# A helical minibinder against a cyanobacterial ASCH domain

The starting design is a 65-residue minibinder that lays its second and third helices against an ASCH domain-containing protein from Cyanophyceae. All structures and binding outcomes described here come from computational prediction, and none has been measured.

Target sequence: MSSILLSIRPEYAKKIFNCTKTVELRRVRPRLLNEGDLVVMYVSSPEKAVLGSFKVDSIVEKPIGKLWDEVEKIAGISNEEFYDYYKGIKVGVGIFLKDIRRFTQPVELHRLRNKLPDLKPPQSFRYLTDRQFNTVNSLGER

Starting design: NDFFAKLSPSTKKKLRGIIAKIAAVAMARVKKAKAEGTDEGEKAVMALNKILTFLDKLDELLLLQ

Computed backbone of the complex, before any changes:
């Protein structure tokens, strides 16, 4: 079992928490991430905080056109945004979400740095040790 | 500015391939360390994350090519 800290833009995080976006799209599959694993979401500027988590329902790697056909209604992006994101890329990654949970207390970047000084917000994602994951989850639960 | 930015696109792709193989070995070490339940797991995760940071840098530079 693995867990990751995943960076997400505020507009997409909002759609995840209101359940209109139930798939997260990436260019690179986190290879140690599997169905049932937990993901904590770092929401980038201006939020700069870990706002919640989800469980991985499934992960697909598909040619871009096939991926769009599968996710267009649940990815929370327009056709134009999707193809711009995957420009020059033949295979895309869809991480399907379940059990989406908003933390009761956002874990702001300064709180994260105080407790986990070795963990920086990633460009895309980074694996968490079990200790790091438990710390983030505890900070967000209060 | 940095050493990686000066490399040709061909060299960057070759280097990326090598680092991706190193990342695969690091991933196997993380899986093994988790199965054994030792503090080697924390070291293995941190080493993997450093390698992933290199891959992110190369992918960013190749997208600009």
């Amino acid at each position: 079992m693995s867990s990751i800290l995943l960076s997400i833009r505020p507009e997409y995080a909002k759609k995840i928490f209101n359940c209109t976006k139930t798939v997260e799209l990436r260019r690179v599959r986190p290879r140690l991430l599997n169905e049932g694993d937990l993901v904590v979401m770092y929401v980038s500027s201006p939020e700069k905080a870990v706002l919640g988590s989800f469980k991985v329902d499934s992960i697909v790697e598909k040619p871009i056109g096939k991926l769009w056909d599968e996710v267009e209604k649940i990815a929370g992006i327009s056709n134009e945004e999707f193809y711009d994101y995957y420009k020059g890329i033949k295979v895309g990654v869809g991480i399907f979400l379940k059990d989406i949970r908003r933390f009761t207390q956002p874990v702001e970047l300064h709180r994260l740095r105080n407790k986990l000084p070795d963990l920086k917000p990633p460009q895309s994602f980074r694996y968490l040790t079990d200790r790091q994951f438990n710390t983030v989850n505890s900070l967000g639960e209060r | 500015n940095d050493f990686f930015a000066k490399l040709s696109p061909s060299t960057k792709k070759k280097l990326r391939g090598i680092i991706a193989k190193i990342a695969a070995v690091a991933m196997a070490r993380v899986k093994k360390a988790k199965a054994e339940g030792t503090d080697e797991g924390e070291k293995a995760v941190m080493a993997l994350n450093k390698i992933l940071t290199f891959l992110d840098k190369l992918d960013e530079l190749l997208l600009l090519q």

On binder helix 2, Met27, Val30 and Lys31 gather around target Leu32, and Met27 also meets target Arg31. Binder Lys34 hydrogen-bonds to the backbone of target Met1 and forms a salt bridge with target Asp130.

Helix 3 follows a target strand. Binder Val45, Leu48, Asn49 and Leu52 contact target Tyr127, while binder Thr53 and Asp56 make polar contacts with target Arg126. Earlier in that helix, Glu42 pairs with target Arg131 and Met46 rests against target Asp118.

Each step applies one or more binder mutations to the best design so far and is judged against it.

## The Leu32 patch and the strand beside helix 3

What does p.Lys31Met/p.Glu42Ser do? Binder Lys31 lies against target Leu32, and binder Glu42 touches target Thr129 while pairing with target Arg131. The variant is a much poorer predicted binder, and the starting design stays. No reliable placement on the target emerges, so there are no new contacts to read. Losing the salt bridge may matter in this pose, but the mutations cannot be judged separately.

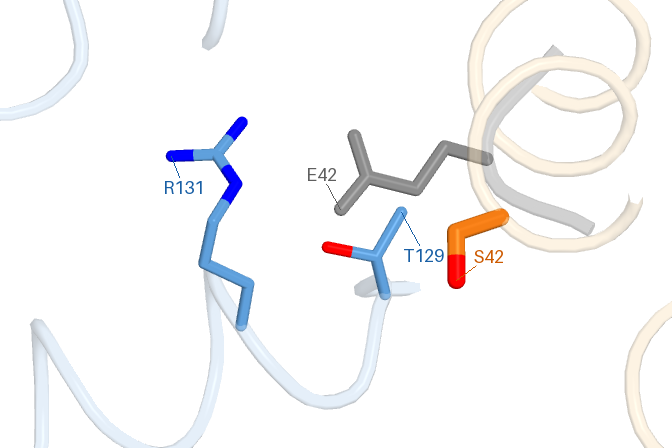
The p.Glu42Ser mutation near target Thr129 and Arg131, with the variant overlaid on the earlier pose; the old side chain is gray, the new one orange and target residues blue. Only one of the repeated predictions is pictured each time, with dashes for its possible hydrogen bonds; the text goes by what most predictions agree on, which may be fewer bonds.

How does p.Met46Lys fare, replacing a methionine that rests against target Asp118? Predicted binding is about the same, and the mutation is not kept. The lysine forms a salt bridge with that aspartate, but the pose shifts: binder Ala23 reaches target Arg31, binder Val30 leaves target Leu32, and binder Glu42 loses its bridge to target Arg131. The gains and losses plausibly cancel.

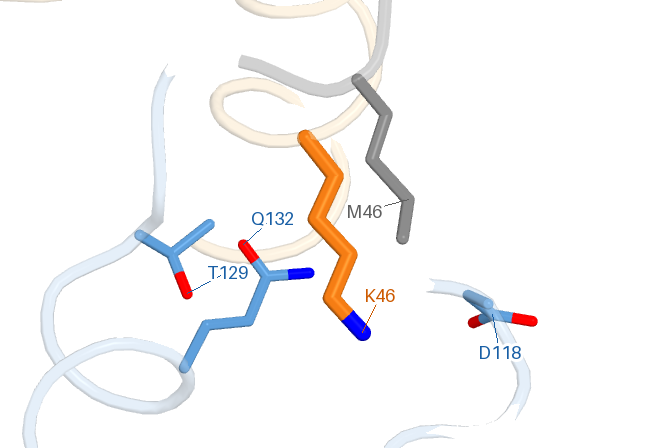
The p.Met46Lys mutation with target Asp118, Thr129 and Gln132.

What follows from p.Lys57Asn, at a helix 3 position with no lasting target contact? The calculation disfavors it, so the starting design remains. The asparagine finds no steady partner either. Elsewhere, binder Leu52 loses target Phe125 and binder Asp56 picks up target Gln123. An indirect effect on packing is possible, though the contacts offer no clear explanation.

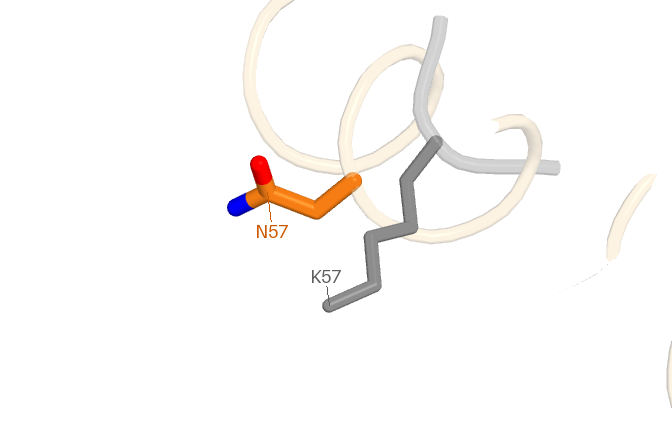
The p.Lys57Asn mutation, with no target residue near enough to draw.

What happens with p.Glu42Lys/p.Asp56Glu? Both original residues form salt bridges, binder Glu42 with target Arg131 and binder Asp56 with target Arg126. The result is a large predicted loss, and the pair is dropped. The variant has no dependable docked arrangement. Reversing one charge while lengthening the other side chain may unsettle both bridges of the starting pose, but the blame cannot be divided.

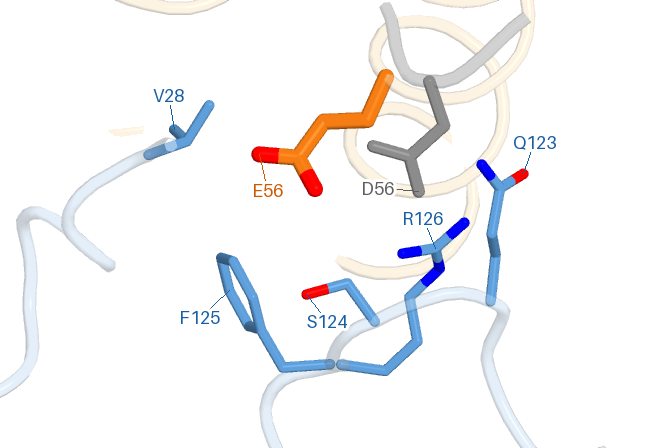
The p.Asp56Glu mutation, overlaid on the earlier pose, near target Val28, Gln123, Ser124, Phe125 and Arg126.

Does p.Met27Ile change anything where the binder's methionine meets target Arg31 and Leu32? The calculation rates the designs about equally, and methionine stays. Isoleucine touches the same residues, although binder Lys34 loses its bridge to target Asp130. This patch seems to accept either a flexible or a branched hydrophobic side chain.

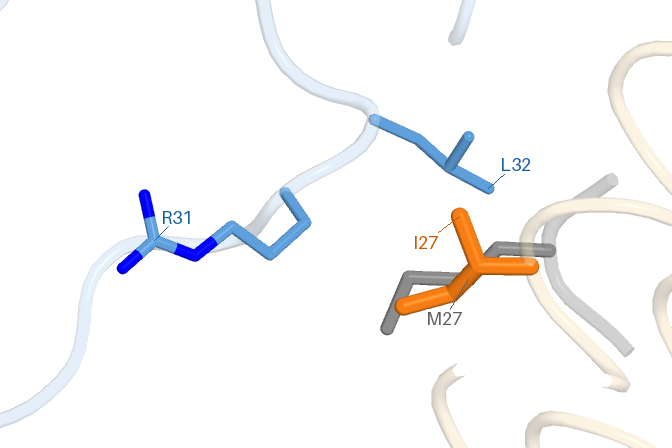
The p.Met27Ile mutation with target Arg31 and Leu32.

What comes of p.Met46Lys/p.Lys50Asp? Binder Met46 sits against target Asp118, while binder Lys50 has no steady partner. This variant is predicted to bind more tightly and becomes the best design so far. Binder Lys46 bridges to target Asp118 and touches target Thr129, and binder Asp50 bridges to target Arg126. The pose shifts, bringing binder Ala23 to target Arg31 and binder Asp39 to target Arg131, while binder Val45 and Leu48 leave target Tyr127.

Since p.Met46Lys alone is neutral, p.Lys50Asp appears to make the difference, at least alongside Lys46. An acid near the target's arginine probably replaces repulsion with attraction.

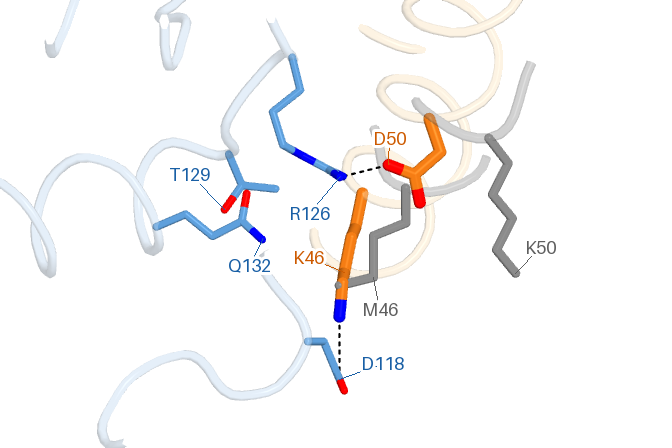
The p.Met46Lys/p.Lys50Asp mutations with target Asp118, Arg126, Thr129 and Gln132.

## The edges of the interface

What is the effect of p.Ala20Tyr, where a small helix 2 residue only grazes target Arg31? The variant is expected to be a weaker binder and is set aside. The tyrosine makes no lasting contact, and the pose moves, breaking the bridges from binder Asp50 to target Arg126 and from binder Asp39 to target Arg131. Some packing on target Tyr127 returns, but the bulky ring may be hard to accommodate in the previous arrangement.

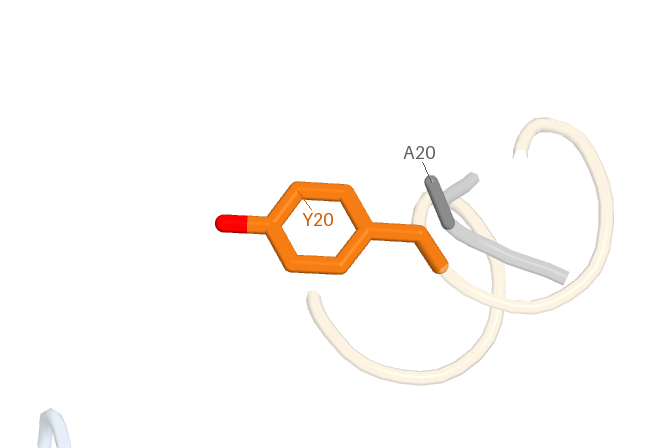
The p.Ala20Tyr mutation, with the old binder overlaid on the new pose and no target residue near enough to draw.

How does the design respond to p.Ile19Val/p.Leu64Ala? Binder Ile19 brushes target Arg31, and binder Leu64, in the loop after helix 3, lies against target Arg27 and Ile89. Predicted binding hardly changes, and neither mutation is carried forward. The valine still skims target Arg31, the alanine keeps only a glancing contact with target Ile89, and binder Lys34 loses its bridge to target Asp130. The leucine's packing seems to contribute little here.

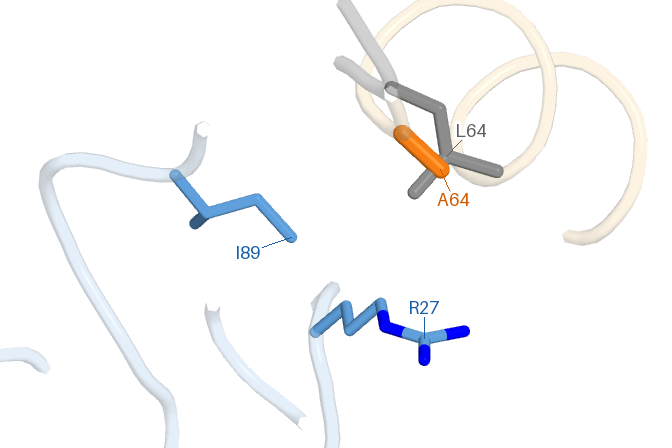
The p.Leu64Ala mutation with target Arg27 and Ile89.

What about p.Lys46Arg/p.Glu60Asp, which preserves both charges? Binder Lys46 pairs with target Asp118 and touches target Thr129; binder Glu60 pairs with target Arg27 and also lies against target Val28. The outcome is a predicted loss, so both originals stay. In a shifted pose, the new arginine has no steady partner, the new aspartate hydrogen-bonds to target Gln123, and binder Asp50 loses its bridge to target Arg126. Side-chain shape and reach apparently matter as well as charge, though this step does not show which mutation is responsible.

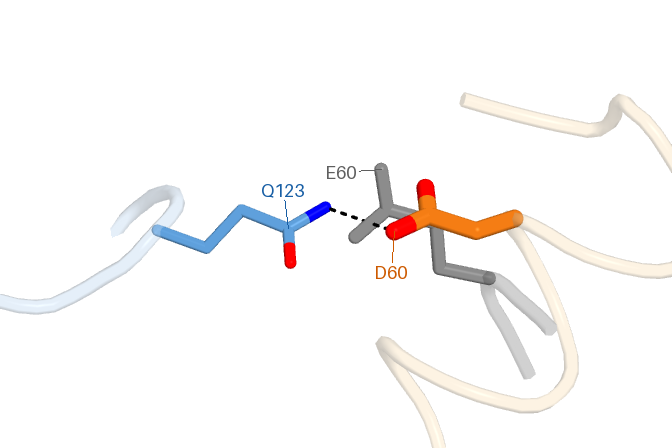
The p.Glu60Asp mutation with target Gln123, the old binder overlaid on the new pose.

What does p.Glu42Lys do by itself, now that binder Glu42 touches target Arg131 without a salt bridge? It is favored by the calculation and joins the best design so far. The lysine has no steady target contact, and the bridges from binder Lys34 to target Asp130 and from binder Asp39 to target Arg131 disappear, so the contacts do not explain the gain. The earlier large loss involving this mutation comes with a different pose and with p.Asp56Glu alongside it.

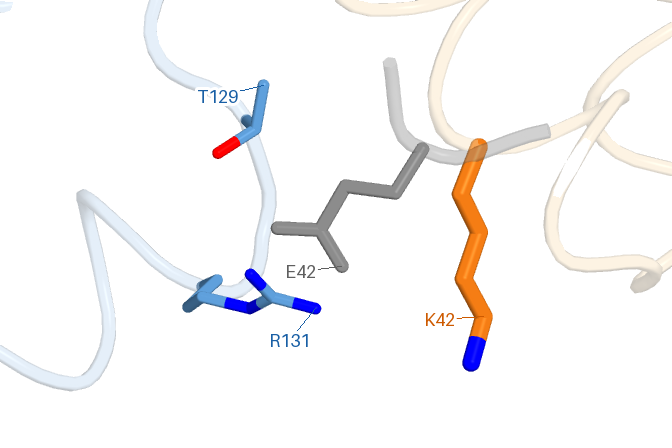
The p.Glu42Lys mutation with target Thr129 and Arg131.

Where does p.Lys34Arg/p.Leu64Phe lead? Binder Lys34 hydrogen-bonds to the backbone of target Met1, and binder Leu64 rests on target Arg27. The variant is predicted to bind more weakly and is not kept. Both contacts survive, while the arginine adds a bridge to target Asp130 and the phenylalanine reaches target Ile89. Binder Asp56, however, stops packing against target Arg31. That central contact may be worth more than the additions at the edges, but neither mutation can be singled out.

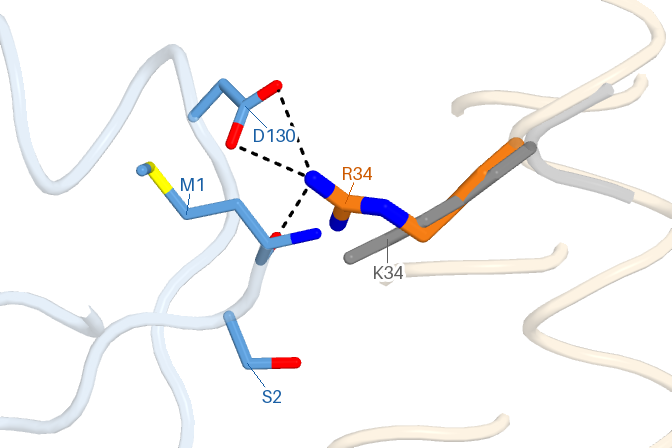
The p.Lys34Arg mutation with target Met1, Ser2 and Asp130.

## Around target Arg31 and Phe125

How does p.Ile19Glu fare, putting an acid where isoleucine just reaches target Arg31? It gives a poorer predicted binder, and isoleucine stays. The glutamate does form a salt bridge with that arginine, and other contacts are unchanged. An exposed bridge may repay too little of the cost of removing a hydrophobic side chain from helix 2, although the contacts do not establish this.

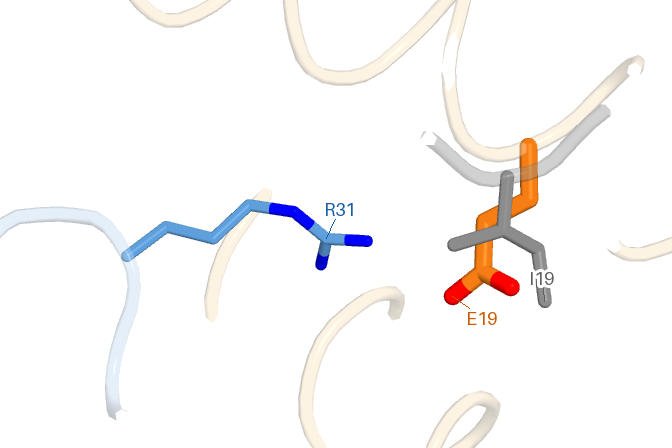
The p.Ile19Glu mutation with target Arg31.

What does p.Lys57Asn do in the present design, where the lysine lightly touches target Gln123? The variant is expected to be a stronger binder and becomes the best design so far. The asparagine hydrogen-bonds to the backbone of target Phe125, a suitable partner for a short amide side chain. The same mutation finds no partner in the starting design, so the intervening change of pose has probably brought the strand within reach.

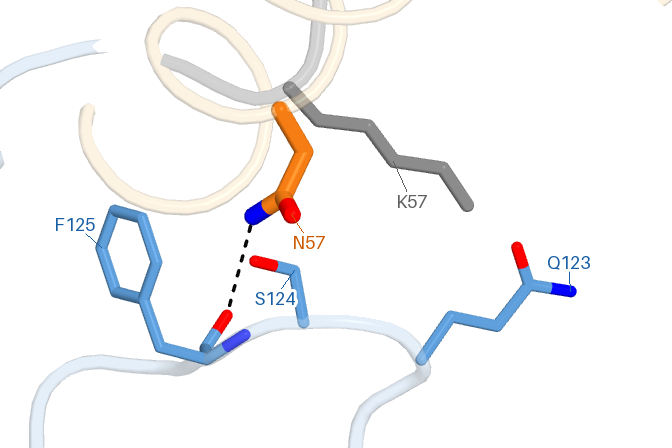
The p.Lys57Asn mutation with target Gln123, Ser124 and Phe125.

What results from p.Ile19Glu/p.Lys34Thr? Binder Ile19 grazes target Arg31, while binder Lys34 hydrogen-bonds to target Ser2 and the backbone of target Met1. The pair is disfavored by the calculation and dropped. The glutamate again bridges to target Arg31 and binder Asp56 gains contact with target Pro30, but the threonine has no steady partner, probably because it is too short. Since p.Ile19Glu alone already brings a predicted loss, the threonine's share is uncertain.

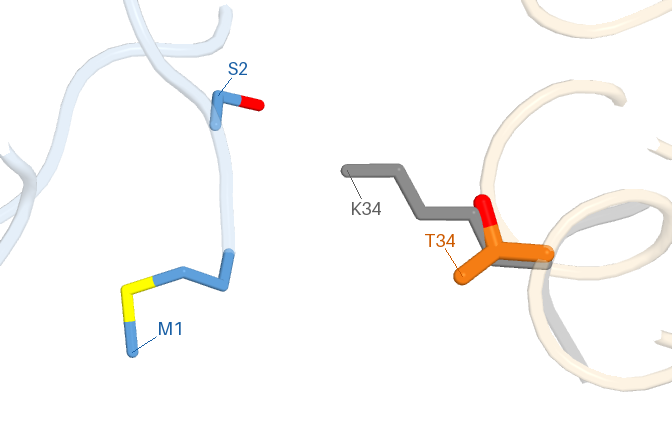
The p.Lys34Thr mutation with target Met1 and Ser2.

## Helix 3 against target Arg27 and Arg126

Does p.Leu63Val matter, where the binder's leucine lies against target Arg27 and Ile89? Predicted binding stays roughly level, and leucine is retained. Valine keeps both partners and adds target Val28, but binder Glu60 loses its packing and salt bridge with target Arg27. One change may offset the other.

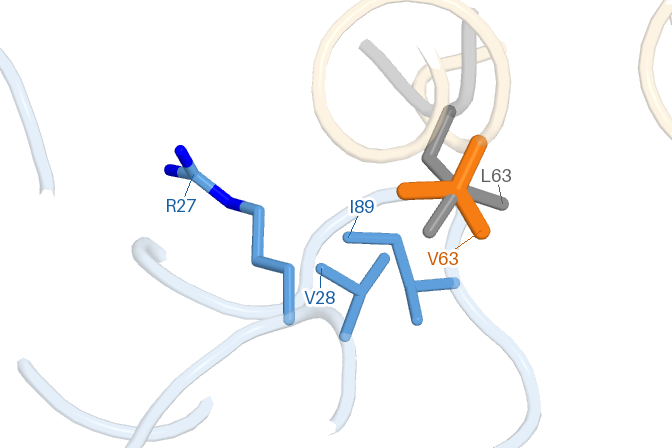
The p.Leu63Val mutation with target Arg27, Val28 and Ile89.

What happens with p.Glu60Asp alone, shortening the acid that pairs with target Arg27 and touches target Val28? The calculation shows no clear preference, so glutamate stays. Aspartate makes the same contacts, suggesting that either length can serve. This points toward p.Lys46Arg, or the combination, as the source of the loss with p.Lys46Arg/p.Glu60Asp, although the surrounding design has changed since then.

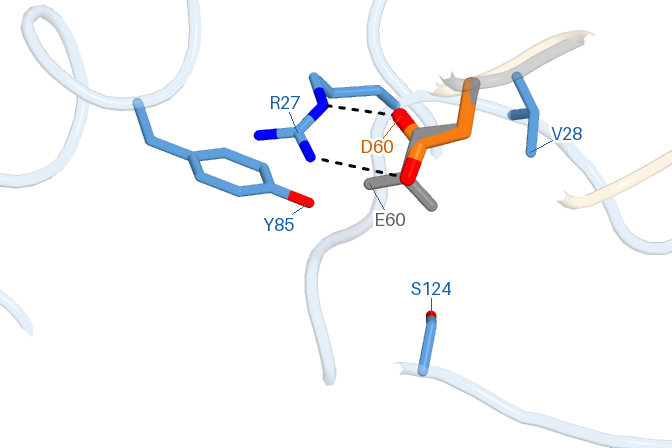
The p.Glu60Asp mutation with target Arg27, Val28, Tyr85 and Ser124.

How does p.Asp50Tyr/p.Leu64Trp turn out? Binder Asp50 forms a salt bridge with target Arg126, and binder Leu64 contacts target Arg27. The variant is predicted to bind far more weakly and is discarded. The tyrosine lies against target Arg126 and hydrogen-bonds to it, but offers no opposite charge, while the tryptophan reaches no new partner. Losing the salt bridge is a plausible cause, though the bulk at binder position 64 may also contribute.

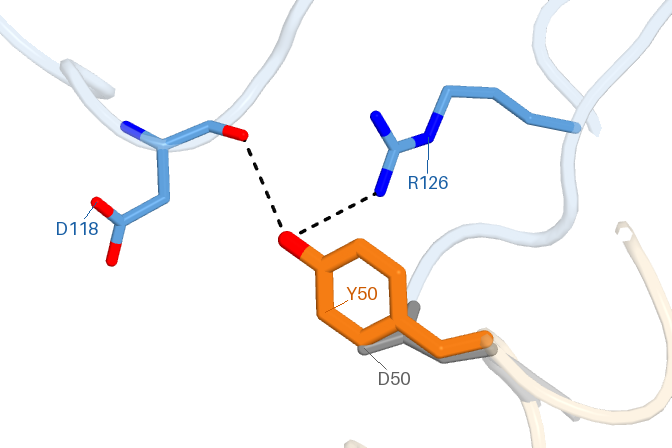
The p.Asp50Tyr mutation with target Asp118 and Arg126.

## The whole interface

The best design overall carries p.Glu42Lys/p.Met46Lys/p.Lys50Asp/p.Lys57Asn. It is a far better predicted binder than the starting design, and its interface is modelled with confidence.

Final design: NDFFAKLSPSTKKKLRGIIAKIAAVAMARVKKAKAEGTDEGKKAVKALNDILTFLDNLDELLLLQ

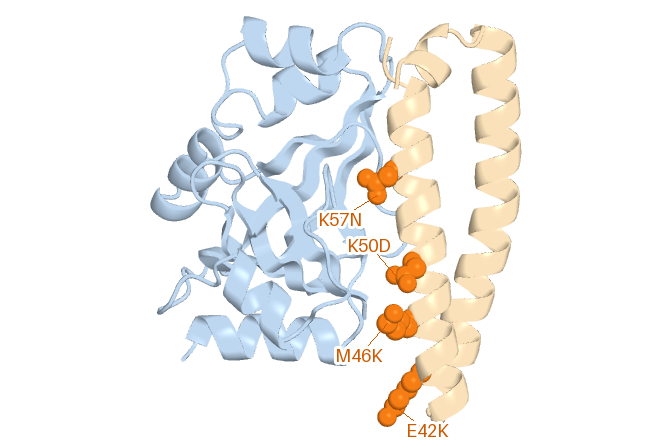
The final complex, with the target in pale blue, the binder in pale orange and side chains that differ from the start as orange spheres.

The predictions favor a binder whose helix 3 presents acids to the target's arginines. Binder Asp50 meets target Arg126, binder Asp56 and Asp59 meet target Arg31, and either glutamate or aspartate at binder position 60 meets target Arg27. Of these, Asp50 has the clearest support from the mutations. Short polar side chains suit the target's strand backbone, with binder Thr53 bonding to target Tyr127 and binder Asn57 to target Phe125.

Hydrophobic residues of modest size complete the modelled interface. Binder Ala23 and Met27 cover target Arg31, and binder Met27, Val30 and Leu52 surround target Leu32. Binder Leu52 also joins Asn49 against target Tyr127, while binder Leu63 lies on target Arg27 and Ile89. Isoleucine at binder position 27 and valine at 63 are tolerated. The favored design has lysine at 34 beside the target's N-terminus, at 46 beside target Thr129, and at 42, where the benefit is unexplained.

The predictions disfavor tyrosine at binder position 20 and glutamate at 19, as well as the tested pairs that put an aromatic ring at 50 or 64 or replace Lys34 or Lys46. An added salt bridge does not guarantee a predicted gain, and the same mutation can lose in one design and gain in another. What the calculation favors is a set of side chains that suits the pose in which binder Asp50 meets target Arg126 and binder Asn57 reaches the target's strand.